The binder covers a patch of the acyl-CoA thioester hydrolase YciA that runs from a loop, across a helix, to neighbouring strands. Hydrophobic side chains lie here among polar residues and exposed backbone groups.

Target sequence: MRFHSRKWVKPGDLNANETLFGGRVLAWIDEEAALYSIIQLENKKVVTKYMSEINFMSTAVKGDIIEIGIEVVKFGKTSLTLNCEVRNKMTRETIVTVDNIIMVNLGPDGKPAPHGKTKVEYVRDRLASED

Starting antibody Fv: VH: EVQLVQSGAEVKKPGESLKISCKGSGYTFTTSFIGWVRQMPGKGLEWMGIIFQGNGDLRYSPSFQGQVTISADKSITTAYLQWSSLKASDTAMYYCARYVFLSLDDDTYWGQGTLVTVSS VL: DIVMTQTPLSSPVTLGQPASISCRSSQSLVDFHGFDRLSWLQQRPGQPPRLLIYKASNRASGVPDRFSGSGAGTDFTLKISRVEAEDVGVYYCMQLLELPHTFGGGTKVEIK

The two are predicted to dock like this:
């Protein structure tokens, strides 16, 4: 699980009880999963089919810094299955986990298309490439 | 089938309390929302607030914050809209609507409505 | 809040003729995935709203193909290719990009 996305919990992100709104955090998870999958599959046309096995474990409040972690569970022919954890950056307390996110790779016609990937690859940054 | 069944019509007097319900079935609720929408007689639709069925979190429209209480009982997939003290201006049709937060599926389903009449 | 401006307010139409309804948003409705988070609702007399079109152009299940949605960004159109008697009612656009979800003022379609 790699945590490389951070969000500052703002007043606009809160529910009526002044804790992080569950719908807001799911929107952040959807965005992170899409970014991760677009990069891994090298295709801008990747969409979220569904999320399941969602476990809300704790809350966050205004001013908290949270981080979103993604890992690949499975490479399908036209899909990518991910796990996600959202946790407090400072305390590492888990806020929510999602054990089944299905991302669909789309072709030019907007229909599911093979992506040809079988393993995770991380592109090295400029510091790593100087070696 | 996705279904939203609302409680029946209500006739009330100003100052009385009221709680109306919206029972959902036939969908995955962990990614679903129930929104409440007001339609005053002869007027358009107004969003009142939303409750996230996954954990019961809710947000209100600024116009309705402090005016109503939205709640849910996830064990029976039911959302509620409640007034502690009705006003004549609360006379309206109230709808619940269910929608899902997914990039491929954004279907919205509406309840049949609950008519609330508040008169002296 | 995103303001939704809907025109016309009323659209009297001869039976069998086309109708066209416009909706403009105060800001782009495009989400991260590139979808326009715009829905069209139909409210027949005495009935609840019904979803017709989602994501600007996708017909909901059970909606006849005479209904079509188009547009992107801030400008959207609902078309009825041939108005039937059952199409009488009020049509609303609704944005689902951000809270609060907001509605257009409605367009009344009626047979003249």
């Amino acid at each position: 699980m790699r945590f490389h996305s951070r969000k500052w919990v703002k007043p606009g992100d809160l529910n009526a009880n002044e804790t992080l709104f569950g719908g807001r955090v799911l929107a952040w998870i959807d965005e992170e999963a899409a970014l991760y999958s677009i990069i891994q599959l090298e295709n801008k046309k990747v969409v979220t089919k569904y999320m399941s096995e969602i476990n809300f474990m704790s809350t966050a409040v205004k001013g908290d810094i949270i981080e979103i972690g993604i890992e690949v569970v499975k490479f399908g022919k036209t899909s990518l299955t991910l796990n996600c954890e959202v946790r407090n950056k400072m305390t590492r307390e888990t806020i929510v986990t999602v054990d089944n996110i299905i991302m669909v790779n789309l072709g030019p016609d907007g229909k599911p298309a093979p992506h040809g990937k079988t393993k995770v690859e991380y592109v090295r940054d400029r510091l790593a490439s100087e070696d | 089938e996705v279904q939203l069944v609302q409680s029946g019509a209500e006739v009330k007097k100003p100052g009385e309390s009221l709680k109306i319900s919206c029972k959902g079935s036939g969908y995955t609720f962990t990614t679903s929302f129930i929104g409440w929408v007001r339609q005053m007689p002869g007027k358009g639709l107004e969003w009142m607030g939303i409750i996230f069925q996954g954990n019961g979190d809710l947000r209100y429209s600024p116009s309705f914050q402090g005016q109503v209480t939205i709640s849910a009982d996830k064990s029976i997939t039911t959302a509620y809209l409640q007034w502690s003290s009705l006003k004549a201006s609360d006379t309206a049709m109230y709808y619940c609507a269910r929608y899902v937060f997914l990039s491929l599926d954004d279907d919205t389903y509406w309840g049949q409505g609950t008519l609330v009449t508040v008169s002296s | 809040d995103i303001v939704m401006t809907q025109t016309p307010l009323s659209s009297p139409v001869t039976l069998g003729q086309p109708a066209s309804i416009s909706c403009r948003s105060s800001q782009s409705l495009v989400d991260f995935h590139g979808f326009d988070r715009l829905s069209w609702l139909q409210q027949r007399p005495g009935q609840p709203p019904r979803l017709l079109i989602y994501k600007a152009s996708n017909r909901a299940s059970g909606v006849p193909d005479r209904f079509s949605g188009s547009g992107a960004g801030t400008d959207f159109t609902l078309k009825i290719s041939r108005v039937e008697a059952e199409d009488v009612g009020v049509y609303y656009c609704m944005q689902l990009l951000e809270l609060p979800h907001t509605f257009g003022g409605g367009t009344k379609v009626e047979i003249k």

Every structure and outcome here is a computed prediction, untested by experiment. Numbering runs sequentially along each chain, without an antibody scheme. Binder residues are marked VH or VL; all others belong to the target.

Problem. VH Phe33 rests against target Phe21 and Gly23. VH Asp57 hydrogen-bonds to Asn15 and the Gly22 backbone and also touches Phe21. How should a variant with VH F33L and VH D57Y rank against the starting design in predicted binding?

Solution. Below it, so the starting design stays. The variant cannot be placed reliably, leaving its contacts unknown. A bulky tyrosine may not fit the aspartate's polar niche, although losing the VH Phe33 ring could also matter.

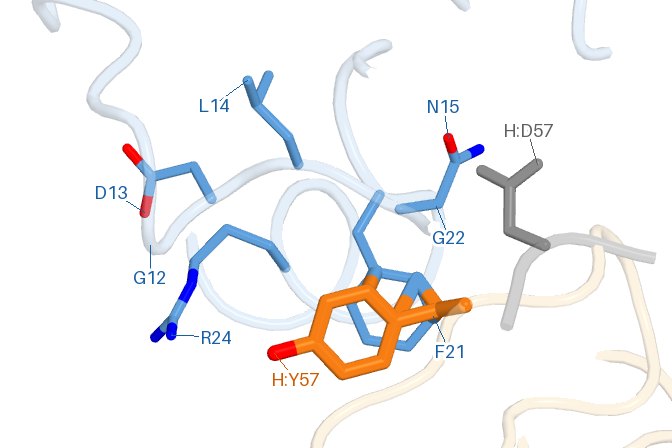
VH D57Y near target Asn15, Phe21 and Gly22, with the old side chain gray, the new one orange and target residues blue. Each close-up shows one of several predicted models, with close polar atoms joined by dashes; the discussion ignores those that don't recur across predictions.

Problem. VH Leu102 touches target Tyr50, while VL Phe32 lies along Glu31, Ala34, Leu35 and Ile38. Are VH L102Y and VL F32H predicted to strengthen or weaken binding?

Solution. Neither; predicted binding stays about the same, and the pair is dropped. VH Tyr102 reaches Thr48, Tyr50 and Met51, while VL His32 hydrogen-bonds to Asp30 and touches Glu31. These gains may simply offset the hydrophobic contact lost along the helix.

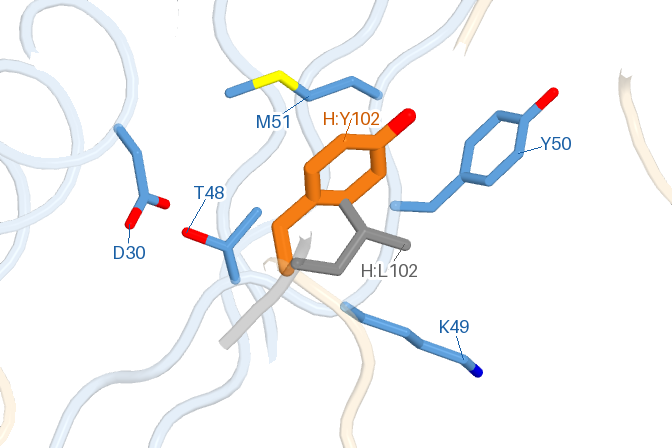
VH L102Y beside target Thr48, Tyr50 and Met51.

Problem. VH Arg59 hydrogen-bonds to the target's Gly12 backbone and leans on Phe21; VH Ser103 bonds to the Thr48 backbone. Do VH R59E and VH S103K compromise recognition?

Solution. Yes, predicted recognition suffers, and neither is kept. No dependable binding arrangement emerges. Glutamate cannot replace arginine as a donor to a backbone carbonyl, which is one possible cause; the longer lysine is another.

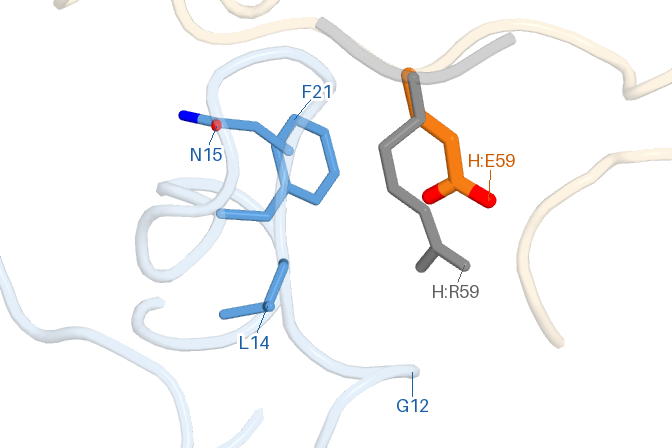
VH R59E with target Gly12, Asn15 and Phe21.

Problem. VH Gly54 has no steady target contact. VL His33 hydrogen-bonds to Asp30 and the Val46 backbone and touches Val47. Where should VH G54N with VL H33Y rank against the starting design?

Solution. Above it in predicted binding, making this the best design so far. VH Asn54 bonds to the backbone of target Ile54. VL Tyr33 bonds to Asp30 and Thr48 and fits against Ala34, Val46 and Val47. Elsewhere, VH Thr31 meets Met51. Either substitution could help: the amide adds a polar attachment, and the phenol combines hydrogen bonding with broader packing.

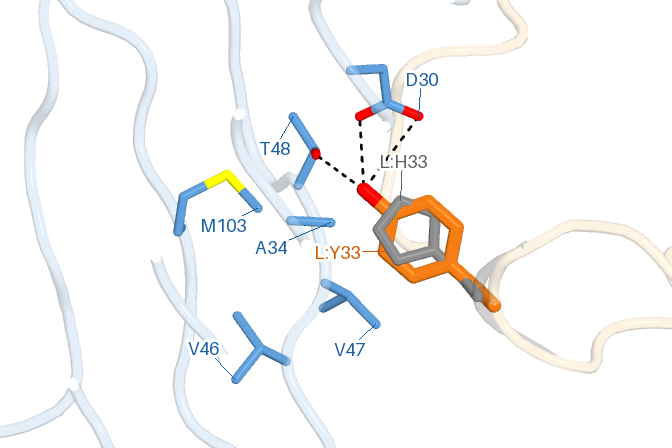
VL H33Y among target Asp30, Ala34, Val47 and Thr48.

Problem. In this new design, VH Thr30 grazes target Met51 and Ile54, and VH Leu102 only skims the strand from Thr48 to Met51. Should VH T30S and VH L102F strengthen or weaken predicted binding?

Solution. It hardly changes, so the best design so far stands. VH Ser30 remains peripheral, while VH Phe102 settles against Leu26, Asp30, Thr48 and Met51. The extra contact brings no evident gain, perhaps because covering charged Asp30 with a nonpolar ring has a cost.

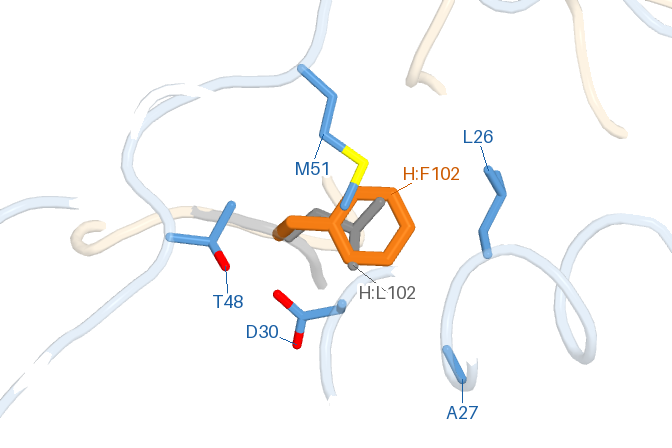
VH L102F near target Leu26, Asp30, Thr48 and Met51.

Problem. VH Leu58 touches target Ala16 and shares a backbone-to-backbone hydrogen bond with it; VH Thr30 brushes Met51 and Ile54. Does pairing VH T30S with VH L58T compromise recognition?

Solution. No, predicted recognition improves, and both are carried forward. VH Thr58 keeps the backbone bond but loses the packing, VH Ser30 grazes Ile54, and VH Thr31 leaves Met51. These contacts do not explain the gain. Threonine's preference for extended backbone conformations might contribute.

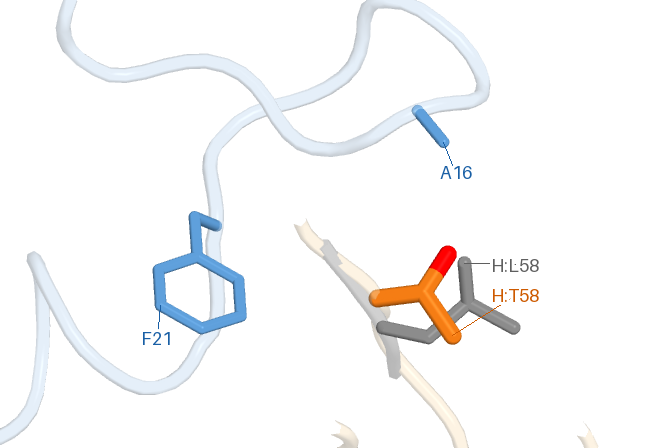
VH L58T beside target Ala16 and Phe21.

Problem. VH Phe52 sits against target Gly22 and Phe56, and VL Leu99 against Phe21. How should VH F52T with VL L99F rank against the best design so far?

Solution. Far below it in predicted binding; both are discarded. VL Phe99 still meets Phe21, but VH Thr52 makes only glancing contact with Phe21 and Gly23. Threonine is probably too short and polar to cover Phe56, though the larger VL residue may share responsibility.

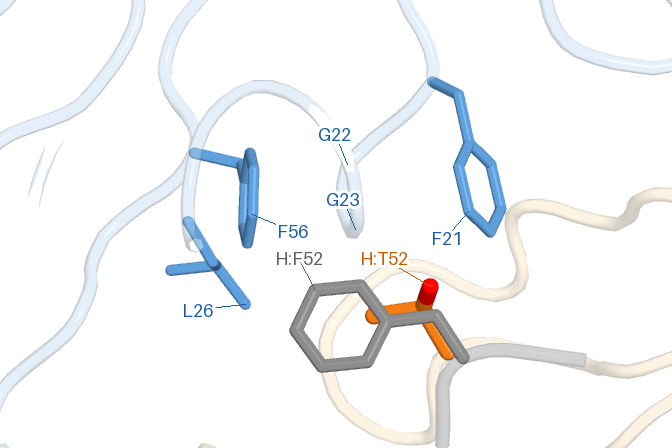
VH F52T with target Phe21, Gly22, Gly23 and Phe56.

Problem. VH Asp57 bonds to target Asn15 and the Gly22 backbone. VH Arg59 bonds to the Gly12 backbone but lies near Arg24, another positive charge. Are VH D57N and VH R59S predicted to strengthen or weaken binding?

Solution. They are predicted to weaken it greatly and are dropped. Both new residues touch Phe21, but those hydrogen bonds vanish, as does the one from VH Thr58 to Ala16. VH Ser30 and VH Thr31 gain contact with Met51. The lost polar network seems to outweigh any relief from charge repulsion.

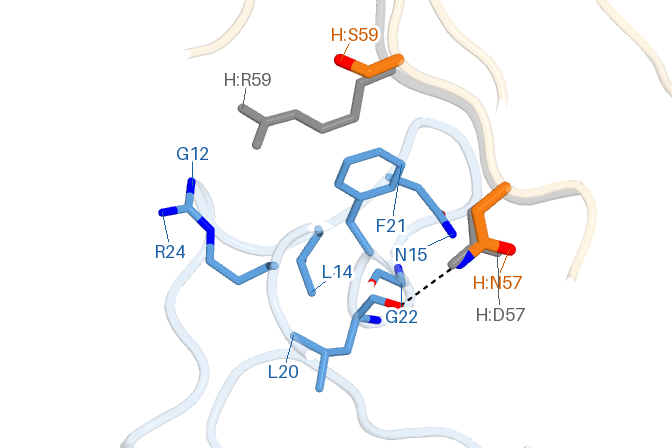
VH D57N and VH R59S near target Gly12, Asn15, Phe21 and Arg24.

Problem. VL Tyr33 bridges target Asp30 and Thr48, while VH Asp57 links Asn15 and Gly22. Do VH D57N and VL Y33N compromise recognition?

Solution. Yes, severely in the prediction, so neither stays. VH Asn57 preserves the aspartate's contacts this time, but VL Asn33 merely brushes Ala34, and VL Phe32 loses Leu35. This points toward the missing tyrosine, although removing the aspartate's charge may also count.

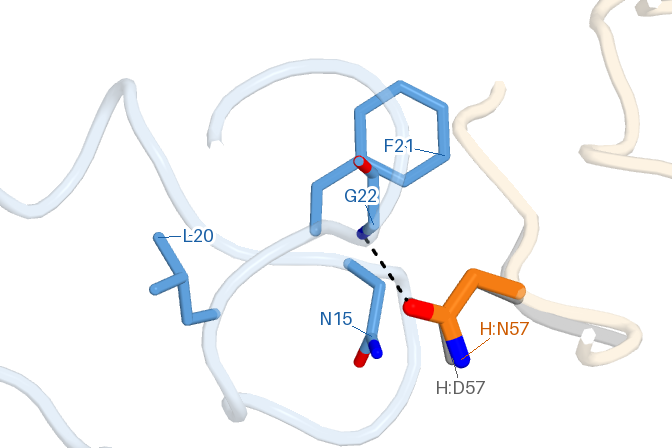
VH D57N beside target Asn15, Phe21 and Gly22.

Problem. VH Ser30 scarcely reaches target Ile54, and VH Asn55 rests on Phe56. Where should VH S30R with VH N55F rank against the best design so far?

Solution. Below it in predicted binding, and the pair is set aside. VH Arg30 gains a bond to the Ser52 backbone. VH Phe55 touches Phe56, but VH Asn54 no longer does, suggesting that the ring may disturb its neighbour.

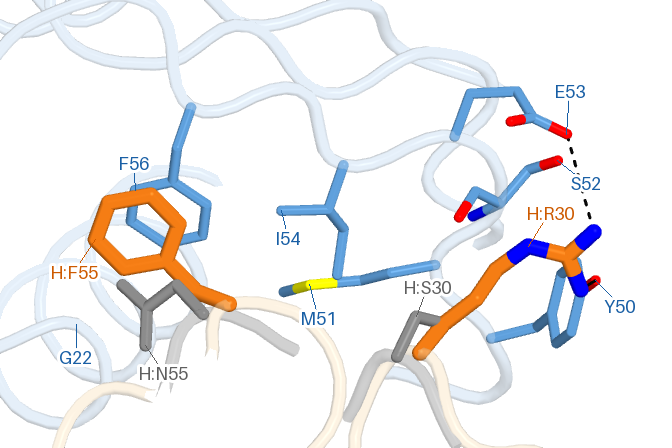
VH S30R and VH N55F with target Ser52, Ile54 and Phe56.

Problem. VH Phe52 contacts target Gly22 and Phe56; VH Asp57 engages Asn15, Phe21 and Gly22. Are VH F52Y and VH D57Q expected to strengthen or weaken binding?

Solution. Modelled binding weakens, so neither is adopted. VH Tyr52 adds Leu26, and VH Ser30 gains contacts with Met51 and Ile54. However, VH Gln57 trades the Asn15 hydrogen bond for one to the Leu20 backbone, and VH Asn54 loses Phe56. The longer, neutral glutamine may suit this niche less well.

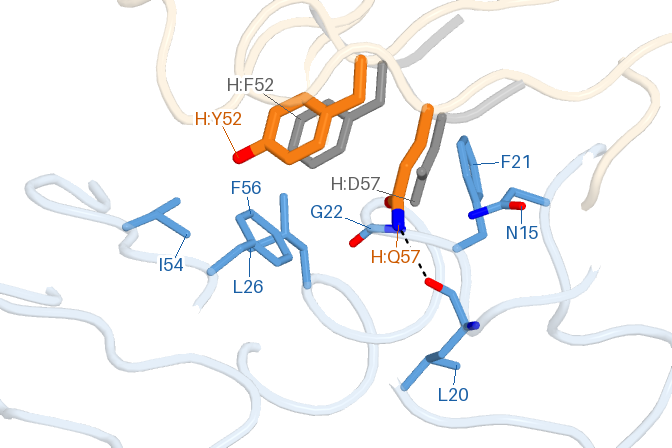
VH D57Q and VH F52Y near target Asn15, Leu20, Leu26 and Phe56.

Problem. VH Asp57 bonds to target Asn15 and Gly22, and VL Phe32 covers Glu31, Ala34 and Leu35. Do VH D57Y and VL F32I compromise recognition?

Solution. Yes, predicted recognition falls sharply, and both are rejected. The variant's position is too uncertain to assign contacts. Crowding by tyrosine and poorer helix coverage by isoleucine are both plausible.

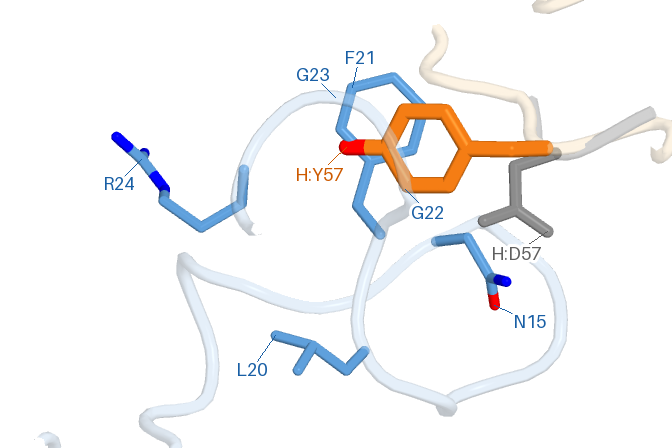
VH D57Y, laid onto the earlier design's pose, with target Asn15, Phe21 and Gly22.

Problem. VH Phe29 makes no lasting target contact, while VH Phe52 meets Gly22 and Phe56. How should VH F29V with VH F52L rank against the best design so far?

Solution. Above it in predicted binding, and both are kept. VH Leu52 retains those partners and adds Leu26, while VH Thr31 and VH Phe101 pick up Met51. Flexible leucine may fit this hydrophobic patch better than a rigid ring. VH Val29 still has no steady contact but could act by reshaping its loop.

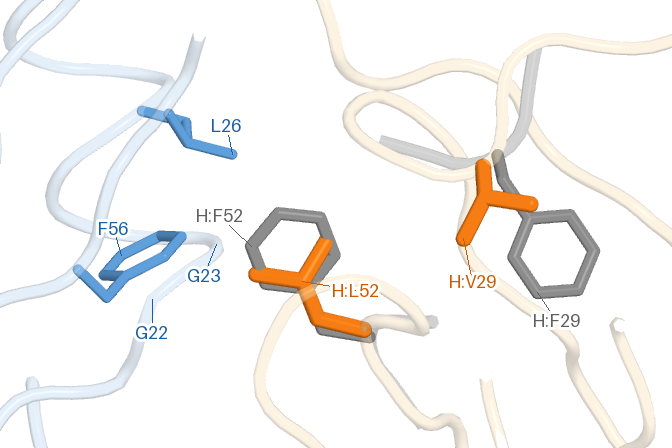
VH F52L and VH F29V with target Gly22, Leu26 and Phe56.

Problem. VH Asp57 and VH Arg59 both touch target Phe21 and between them bond to Gly12, Asn15 and Gly22. Are VH D57I and VH R59V predicted to strengthen or weaken binding?

Solution. Predicted binding is much weaker, so the best design so far is unchanged. No trustworthy placement is found. Neither hydrocarbon side chain can form hydrogen bonds, which probably explains the loss.

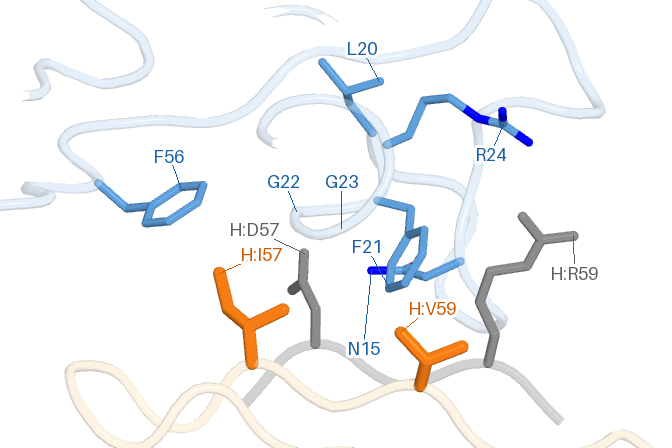
VH D57I and VH R59V near target Asn15, Phe21, Gly22 and Arg24.

The best design overall carries VH F29V, T30S, F52L, G54N and L58T, plus VL H33Y. Its predicted binding is far better than that of the start, with moderate confidence in the modelled interface.

Final sequence: VH: EVQLVQSGAEVKKPGESLKISCKGSGYTVSTSFIGWVRQMPGKGLEWMGIILQNNGDTRYSPSFQGQVTISADKSITTAYLQWSSLKASDTAMYYCARYVFLSLDDDTYWGQGTLVTVSS VL: DIVMTQTPLSSPVTLGQPASISCRSSQSLVDFYGFDRLSWLQQRPGQPPRLLIYKASNRASGVPDRFSGSGAGTDFTLKISRVEAEDVGVYYCMQLLELPHTFGGGTKVEIK

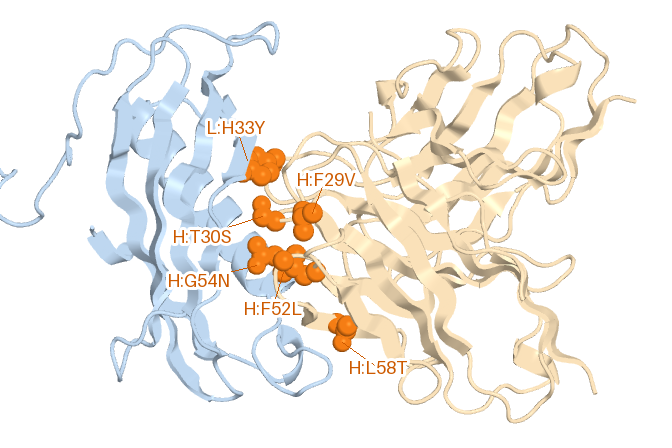
The final complex, with the target pale blue, the binder pale orange and side chains that differ from the start as orange spheres.

Because substitutions come in pairs, the preference at any one position is an inference. Around target Gly12, Asn15 and Gly22, the predictions favor the hydrogen-bonding side chains of VH Asp57 and VH Arg59, with the VH Thr58 backbone holding Ala16 and hydrophobic VH Phe33 and VL Leu99 covering Phe21. At Leu26 and Phe56 they favor a sizeable hydrophobic residue such as VH Leu52, with the small amides of VH Asn54 and VH Asn55 alongside. They also favor VL Tyr33 spanning Asp30 and Thr48, next to a ring at VL position 32.

They argue against replacing VH Asp57 or VH Arg59, since every variant that does so fares worse, and against short polar residues at VH position 52 or VL position 33. Variants with aromatic rings at VH position 102 add contact without a clear predicted benefit.